Client: The site on this target, a CARD domain-containing protein from Euacanthomorphacea, features a cysteine at the end of a helix, just before a short loop. My binder is an antibody Fv.

Target sequence: TAQEKLFQVRSSFVDKVSDPVLNKLLDELLHCGVLTDSENEVLRAKPRADKARELIDTVRKKGVDASTELIKVLKANDPYCCRELGLC

Starting binder: VH: EVQLVESGGGLVQPGGSLRLSCAASGYLDSDYWYNWVRQAPGKGLEWVGMIMPKFNNIRYNQKFKDRFTISVDKSKNTLYLQMNSLRAEDTAVYYCARALGRRSYSVIGYWGQGTLVTVSS VL: DIQMTQSPSSLSASVGDRVTITCRASKTISNGLAWYQQKPGKAPKLLIYSASTLQSGVPSRFSGSGSGTDFTLTISSLQPEDFATYYCQQGYDTSLTFGQGTKVEIK

Predicted starting complex, target first:
């Protein structure tokens, strides 16, 4: 499942995803409704590695549909990272 | 093509409650944001709130958050607006509306015909 | 909340006139602005989104411009069917807001 895939790549995601890409992911996940305003504000304020870690954990714990959306948005914004993580 | 049909409007006394329904023809595509917007007689448009059914993410105009509740029953392809503690100033036509684009809330693309709520002693 | 202020509140114009309606946001909304047309007894109809993109089926006499805080809807040659009330709406914030409306009446 998408949430299992995210769990498996968690460490690599935290290591590899850039801050600019993370901010784009936050915008898109807010726009589509995966993230609430509160979650987005908290995450955006964090340093890169903490932001990445908490983003993937927040989305993964919301289930399969939310996890699928993160992978989709990542593919759209950083397809090389998506492929390198094995998510695409 | 999306068609939205509101129902449940009517006359209610101050302090009363009313539940509005919005039926989506065919099916309710859960990948869109759906809005409630109201318009008092002779006045402008006022956004009440929105829901993304796929993630059950609900946002409210802060003015209404304590009295109004938005919900969805996906099995019935129906959105609801529960209005409590109604006041005369809540008298309005209430529109149900779907966002223009999938997974984007910024633009309202399609509107129902509206249902009139009258709050009067 | 982001306040949207339309100007003018109403105007009278003749068929063939060029009509300009402005909308000002209380803070920058980039290009996150939509325009709607509403005729009496009817639901609003989307005209323009993203400040300047015409919705499918909207006549080319309608155009939108602006970015940031100041936006304009222009009708280049007013037609009889364009007498209506026009609303701007920001979609930049997660709490949507509308302008108060501009009524365009026949002179």
């Amino acid at each position: 499942t998408a949430q299992e895939k995210l769990f498996q790549v968690r460490s690599s995601f935290v290591d590899k995803v850039s801050d600019p890409v993370l901010n784009k992911l936050l915008d898109e996940l807010l726009h589509c409704g995966v993230l609430t305003d509160s979650e987005n504000e908290v995450l955006r304020a964090k340093p890169r590695a903490d932001k990445a870690r908490e983003l993937i954990d927040t989305v993964r714990k919301k289930g399969v549909d939310a996890s699928t959306e993160l992978i989709k948005v990542l593919k759209a914004n950083d397809p090389y990272c998506c492929r390198e993580l094995g998510l695409c | 093509e999306v068609q939205l049909v509101e129902s449940g409007g009517g006359l209610v006394q101050p302090g009363g409650s009313l539940r509005l329904s919005c039926a989506a023809s065919g099916y309710l595509d859960s990948d869109y944001w759906y809005n409630w917007v109201r318009q008092a007689p002779g006045k402008g448009l006022e956004w009440v709130g929105m829901i993304m059914p796929k993630f059950n993410n609900i946002r409210y105009n802060q003015k209404f958050k304590d009295r109004f509740t938005i919900s969805v029953d996906k099995s019935k392809n129906t959105l609801y607006l529960q209005m409590n503690s109604l006041r005369a100033e809540d008298t309005a036509v209430y529109y149900c509306a779907r966002a223009l684009g999938r997974r984007s809330y910024s633009v309202i693309g399609y509107w129902g015909q509206g249902t009139l709520v009258t709050v009067s002693s | 909340d982001i306040q949207m202020t339309q100007s003018p509140s109403s105007l009278s114009a003749s068929v063939g006139d060029r009509v300009t309606i402005t909308c000002r946001a209380s803070k920058t909304i980039s290009n996150g602005l939509a325009w709607y047309q509403q005729k009496p007894g009817k639901a609003p109809k989307l005209l323009i989104y993203s400040a300047s993109t015409l919705q499918s089926g909207v006549p080319s006499r309608f155009s939108g411009s602006g970015s940031g805080t100041d936006f304009t809807l222009t009708i280049s040659s007013l037609q009889p069917e364009d007498f209506a009330t026009y609303y701007c709406q920001q979609g930049y914030d997660t709490s949507l807001t509308f302008g108060q409306g501009t009524k365009v009446e026949i002179k």

Consultant: I number each chain sequentially, without an antibody scheme, and label binder residues VH or VL; all others are the target's. Every structure and outcome here is computed rather than measured. Each mutant is compared with the reference, the best design so far.

Client: Is VH Asn57→Phe predicted to be enhancing, neutral or detrimental?

Consultant: Detrimental, by the prediction. In CDR-H2, VH Asn57 lies against Gly33 and hydrogen-bonds to the backbone of Gly33 and Leu35 in that loop. The mutant has no reliable pose, but phenylalanine cannot make those bonds and may be too bulky.

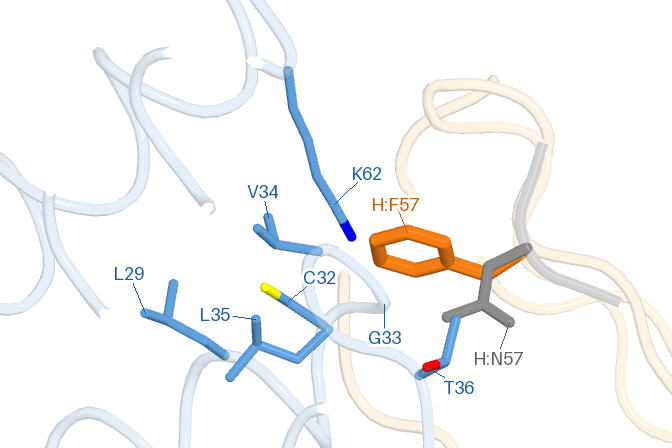
VH Asn57→Phe overlaid near Gly33 and Leu35, with the old side chain gray, the new one orange and target residues blue. These views use one predicted model apiece and draw its polar contacts as dashes; only those that persist from model to model count as bonds in the text.

Client: How would VH Phe55→Ile with VH Ser104→Lys change the interaction?

Consultant: They would be expected to weaken it. VH Phe55, in CDR-H2, covers Cys32, Gly33, Val34, Asp65 and Ala66, while VH Ser104, in CDR-H3, only grazes His31. Isoleucine may cover that patch less well than a flat ring, but without a dependable pose or separate mutants I cannot assign blame.

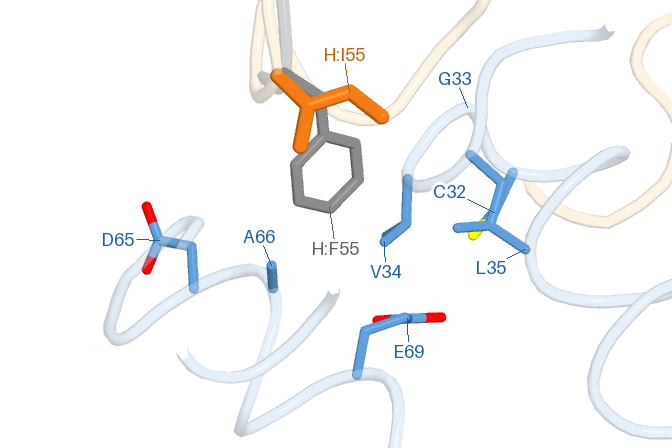
VH Phe55→Ile overlaid near Cys32, Val34 and Ala66.

Client: What is the expected outcome of VH Phe55→Trp alone?

Consultant: Probably diminished binding. The model cannot place this mutant with confidence. Tryptophan is still aromatic, so I infer that the patch around Val34 and Ala66 is selective about size and shape.

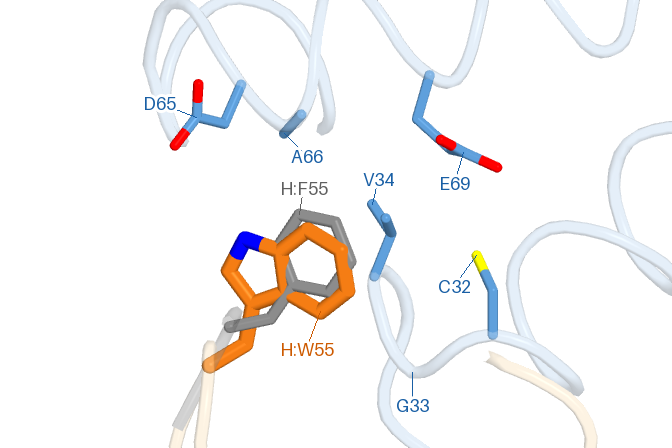
VH Phe55→Trp beside Cys32, Val34, Asp65 and Ala66.

Client: Does VH Trp33→Phe with VH Asn57→Asp improve affinity?

Consultant: No, predicted affinity drops, and the pose is uncertain. VH Trp33, in CDR-H1, rests on Cys32 and Gly33 and hydrogen-bonds to the His31 backbone. Phenylalanine lacks its ring NH, while aspartate replaces the donor amide of VH Asn57 with a negative charge. Either could leave the target's backbone without a partner.

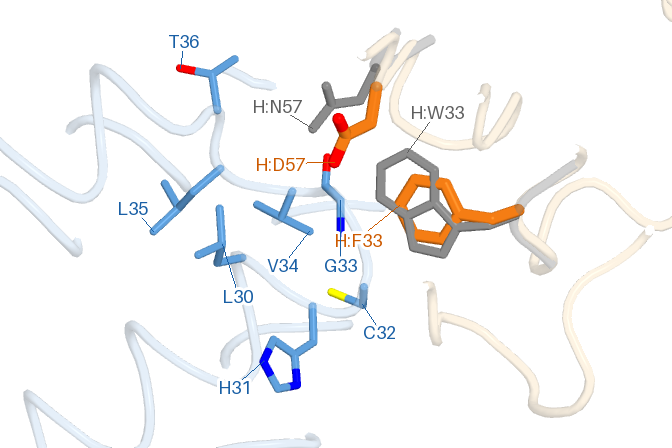
VH Trp33→Phe and VH Asn57→Asp overlaid near His31, Gly33 and Leu35.

Client: Evaluate VH Asn57→Ser with VH Arg103→Met against the reference.

Consultant: This mutant is predicted to outperform it, and becomes the new reference. VH Ser57 keeps the hydrogen bond to Gly33, and VH Arg59 picks up the Leu35 backbone. In CDR-H3, VH Arg103 has a salt bridge with Glu69 but also sits near the like charge of Lys72. Methionine gives up both, still lies against Cys32 and forms a backbone-to-backbone hydrogen bond with it. VH Phe55 also gains contact with Glu69. A neutral chain may suit these mixed charges, though neither edit can take the credit alone.

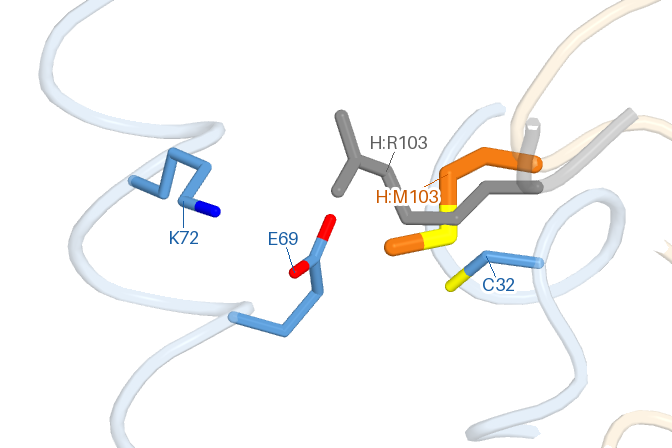
VH Arg103→Met beside Cys32, Glu69 and Lys72.

Client: Quick check on VH Tyr105→Arg: gain, loss or wash?

Consultant: A predicted loss. VH Tyr105, in CDR-H3, leans on His31. Arginine keeps that contact and adds hydrogen bonds to Leu30 and His31. VH Ser104 also bonds to His31, and VH Arg59 forms a salt bridge with Asp37, but VL Thr94 loses its hydrogen bond to Asp37. The contacts don't readily explain the result; perhaps that bond or the tyrosine ring is worth more than the additions.

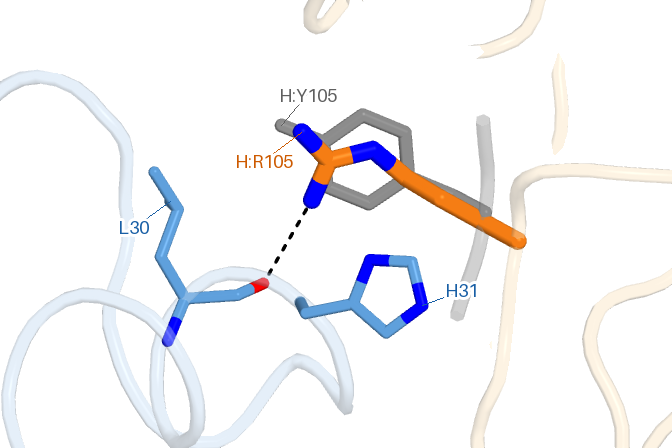
VH Tyr105→Arg beside Leu30 and His31.

Client: How do you classify VH Phe55→Asp with VH Ser57→Pro?

Consultant: Strongly detrimental in the prediction, with no trustworthy pose. Aspartate would replace the ring with a negative charge near Asp65 and Glu69. Proline removes the hydroxyl beside Gly33 and constrains the CDR-H2 backbone. Both are plausible causes.

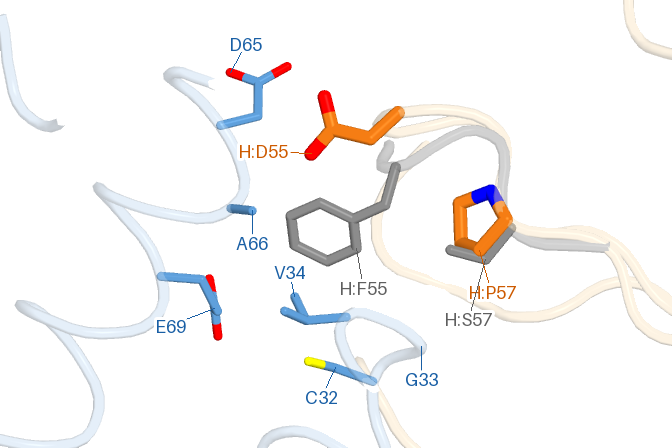
VH Phe55→Asp and VH Ser57→Pro overlaid near Gly33, Asp65 and Glu69.

Client: What would VH Lys54→Pro with VH Ser57→Ile do to the interaction?

Consultant: They would be expected to weaken it greatly. In the reference, VH Lys54 of CDR-H2 sits near Lys72, so removing its charge might seem helpful. But proline could distort the loop, and isoleucine cannot replace serine's side-chain bond to Gly33. No convincing pose emerges to distinguish these explanations.

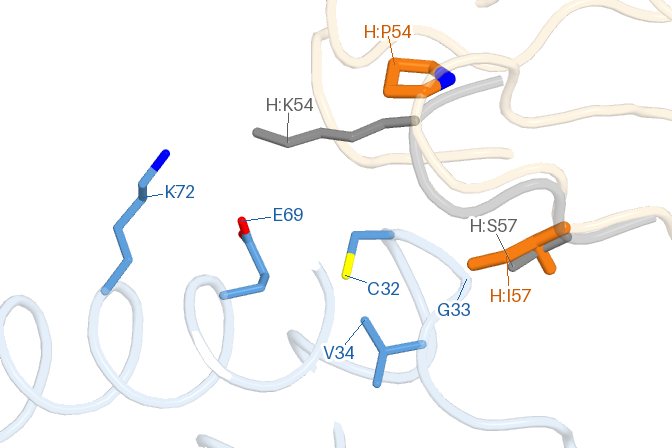
VH Lys54→Pro and VH Ser57→Ile overlaid near Gly33 and Lys72.

Client: What do you expect from VH Phe55→His with VL Asp93→Glu?

Consultant: Probably much poorer binding, and the model finds no firm placement. VL Asp93, in CDR-L3, only brushes Asp37, and glutamate could bring the like charges closer. Histidine is smaller and more polar than phenylalanine, so it may sit less well on Cys32, Val34 and Ala66. Their shares of the loss are unknown.

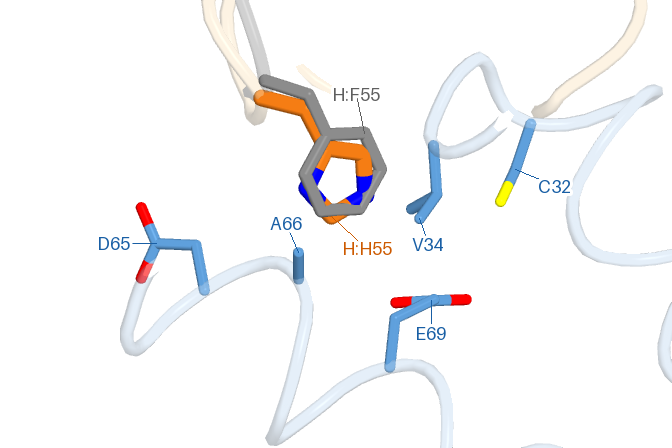
VH Phe55→His beside Cys32, Val34 and Ala66.

Client: Does affinity improve with VH Ser30→Asp and VH Met52→His?

Consultant: No, predicted affinity falls sharply. VH Ser30, in CDR-H1, has no consistent target contact, whereas VH Met52, in CDR-H2, touches Cys32. A rigid, polar ring may fit the cysteine less well than flexible methionine. The pose is unresolved, however, and the aspartate could act indirectly.

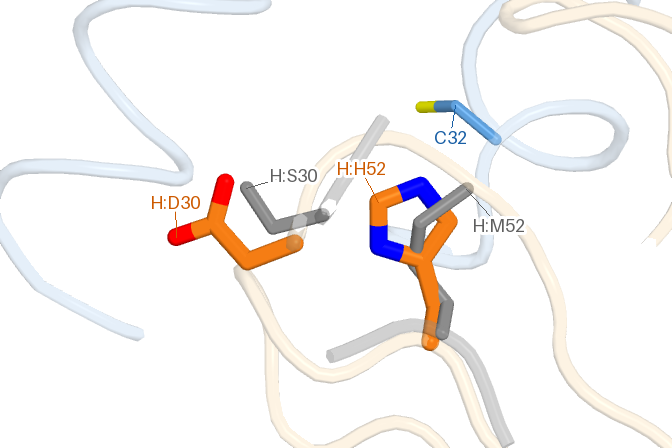
VH Ser30→Asp and VH Met52→His, with Cys32 shown.

Client: How does VH Met52→Ile with VH Met103→Val compare with the reference?

Consultant: It is predicted to underperform by a wide margin, with no credible pose. Both methionines contact Cys32. Their replacements remain hydrophobic but are shorter and branch near the backbone, so they may not reach it in the same way.

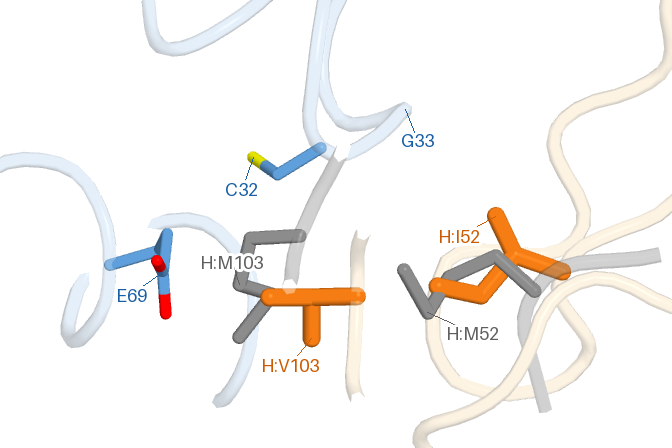
VH Met52→Ile and VH Met103→Val near Cys32, Gly33 and Glu69.

Client: And VH Met103→Val by itself: gain, loss or wash?

Consultant: A large predicted loss, again without a settled pose. This edit is thus damaging alone, which leaves the effect of VH Met52→Ile open. Arginine and methionine both reach Cys32 from position 103, suggesting that a long, flexible chain matters there.

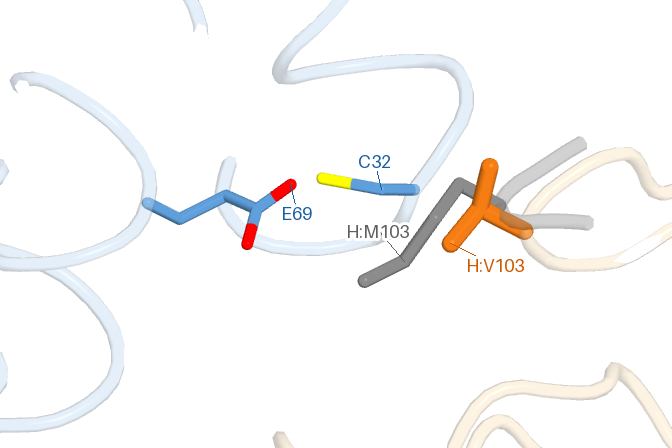
VH Met103→Val near Cys32 and Glu69.

Client: Is VH Ser104→Arg enhancing, neutral or detrimental?

Consultant: Strongly enhancing, as predicted, so it joins VH Ser57 and VH Met103 in the new reference. Where serine only skims His31, arginine lies against it and reaches Glu28, on the same helix, to form a salt bridge. Its length and charge together probably explain the gain. The earlier lysine here comes paired with VH Phe55→Ile, so it is no clean test of positive charge.

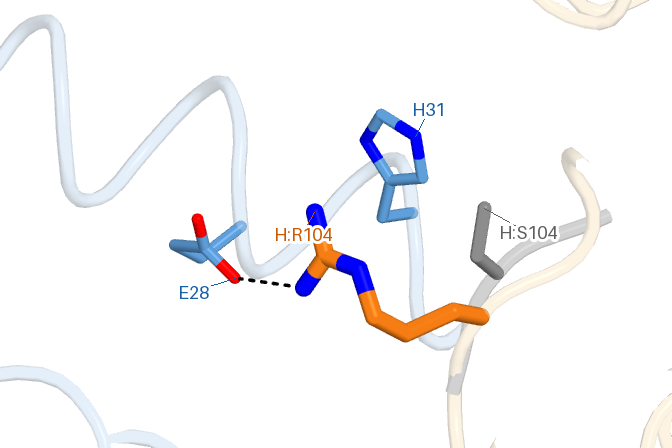
VH Ser104→Arg beside Glu28 and His31.

Client: How would VH Ser57→Gln with VH Arg59→Glu alter the interaction?

Consultant: They would be expected to weaken it severely. Glutamine still touches Gly33 but loses serine's hydrogen bond. VH Arg59, in CDR-H2, bonds to the backbone of Leu30 and Leu35; glutamate makes neither bond and just brushes the similarly charged Asp37. VH Met103 gains contact with Glu69, apparently too little to offset the lost backbone bonds.

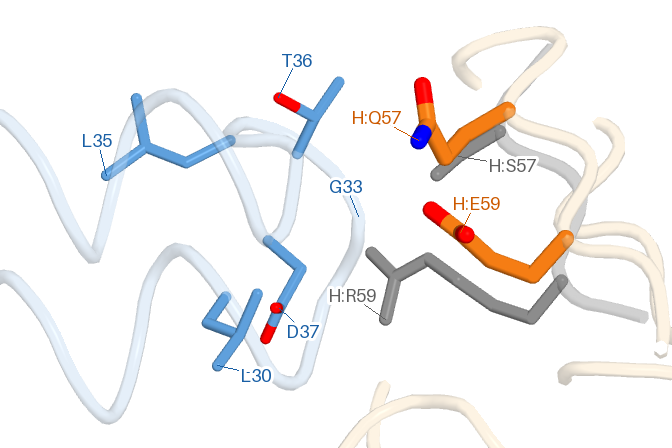
VH Ser57→Gln and VH Arg59→Glu near Leu30, Gly33, Leu35 and Asp37.

Client: What is the expected outcome of VH Lys54→Tyr with VH Arg104→Asn?

Consultant: Probably greatly diminished binding. In this reference VH Lys54 touches Asp65, as does the tyrosine. Asparagine retains contact with His31 but loses the salt bridge to Glu28. Meanwhile, VH Phe55 loses contact with Gly33, and VH Arg59 its bond to Leu30. The missing salt bridge is a likely contributor, though the tyrosine may share responsibility.

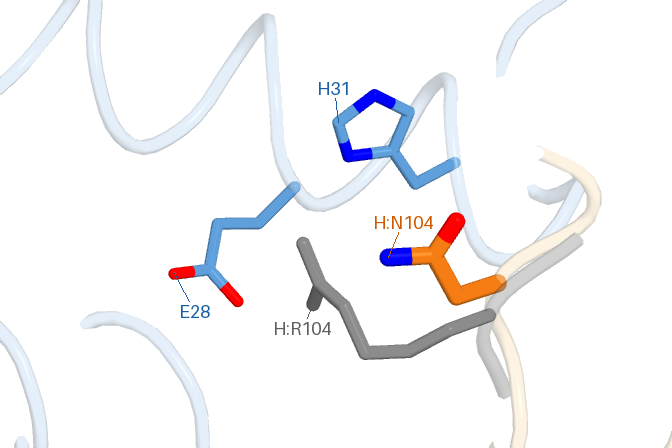
VH Arg104→Asn beside Glu28 and His31.

Client: Which design is best overall?

Consultant: The one carrying VH Asn57→Ser, VH Arg103→Met and VH Ser104→Arg. It is predicted to be far better than the start, with moderate confidence in its modelled interface.

Final binder: VH: EVQLVESGGGLVQPGGSLRLSCAASGYLDSDYWYNWVRQAPGKGLEWVGMIMPKFNSIRYNQKFKDRFTISVDKSKNTLYLQMNSLRAEDTAVYYCARALGRMRYSVIGYWGQGTLVTVSS VL: DIQMTQSPSSLSASVGDRVTITCRASKTISNGLAWYQQKPGKAPKLLIYSASTLQSGVPSRFSGSGSGTDFTLTISSLQPEDFATYYCQQGYDTSLTFGQGTKVEIK

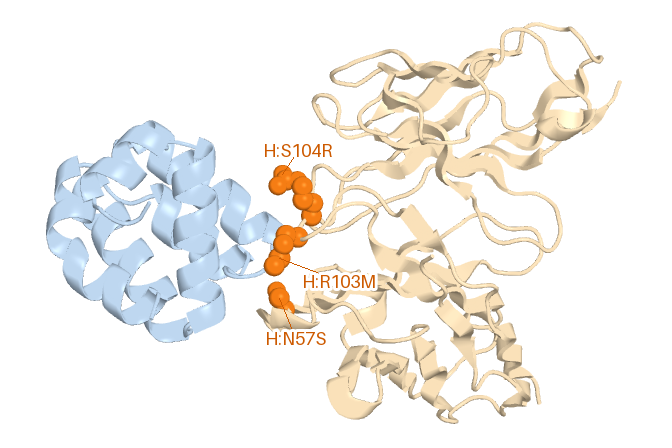
The final complex, with the target pale blue, the binder pale orange and side chains that differ from the start as orange spheres.

Client: What does this target want from a binder?

Consultant: The predictions favor nonpolar cover around Cys32: tryptophan at VH 33, which also bonds to the His31 backbone, phenylalanine at VH 55, and long, flexible methionine at VH 103. For the target's exposed backbone, they favor a small hydrogen-bond donor at VH 57 and arginine at VH 59. Arginine at VH 104 pairs with Glu28, tyrosine at VH 105 rests on His31, and VL Thr94 bonds to Asp37.

They argue against phenylalanine at VH 57, tryptophan at VH 55, valine at VH 103 and arginine at VH 105. On the less certain evidence of paired edits, avoid prolines or acidic residues at the CDR-H2 contact positions, replacing VH Met52, and shortening VH Arg104.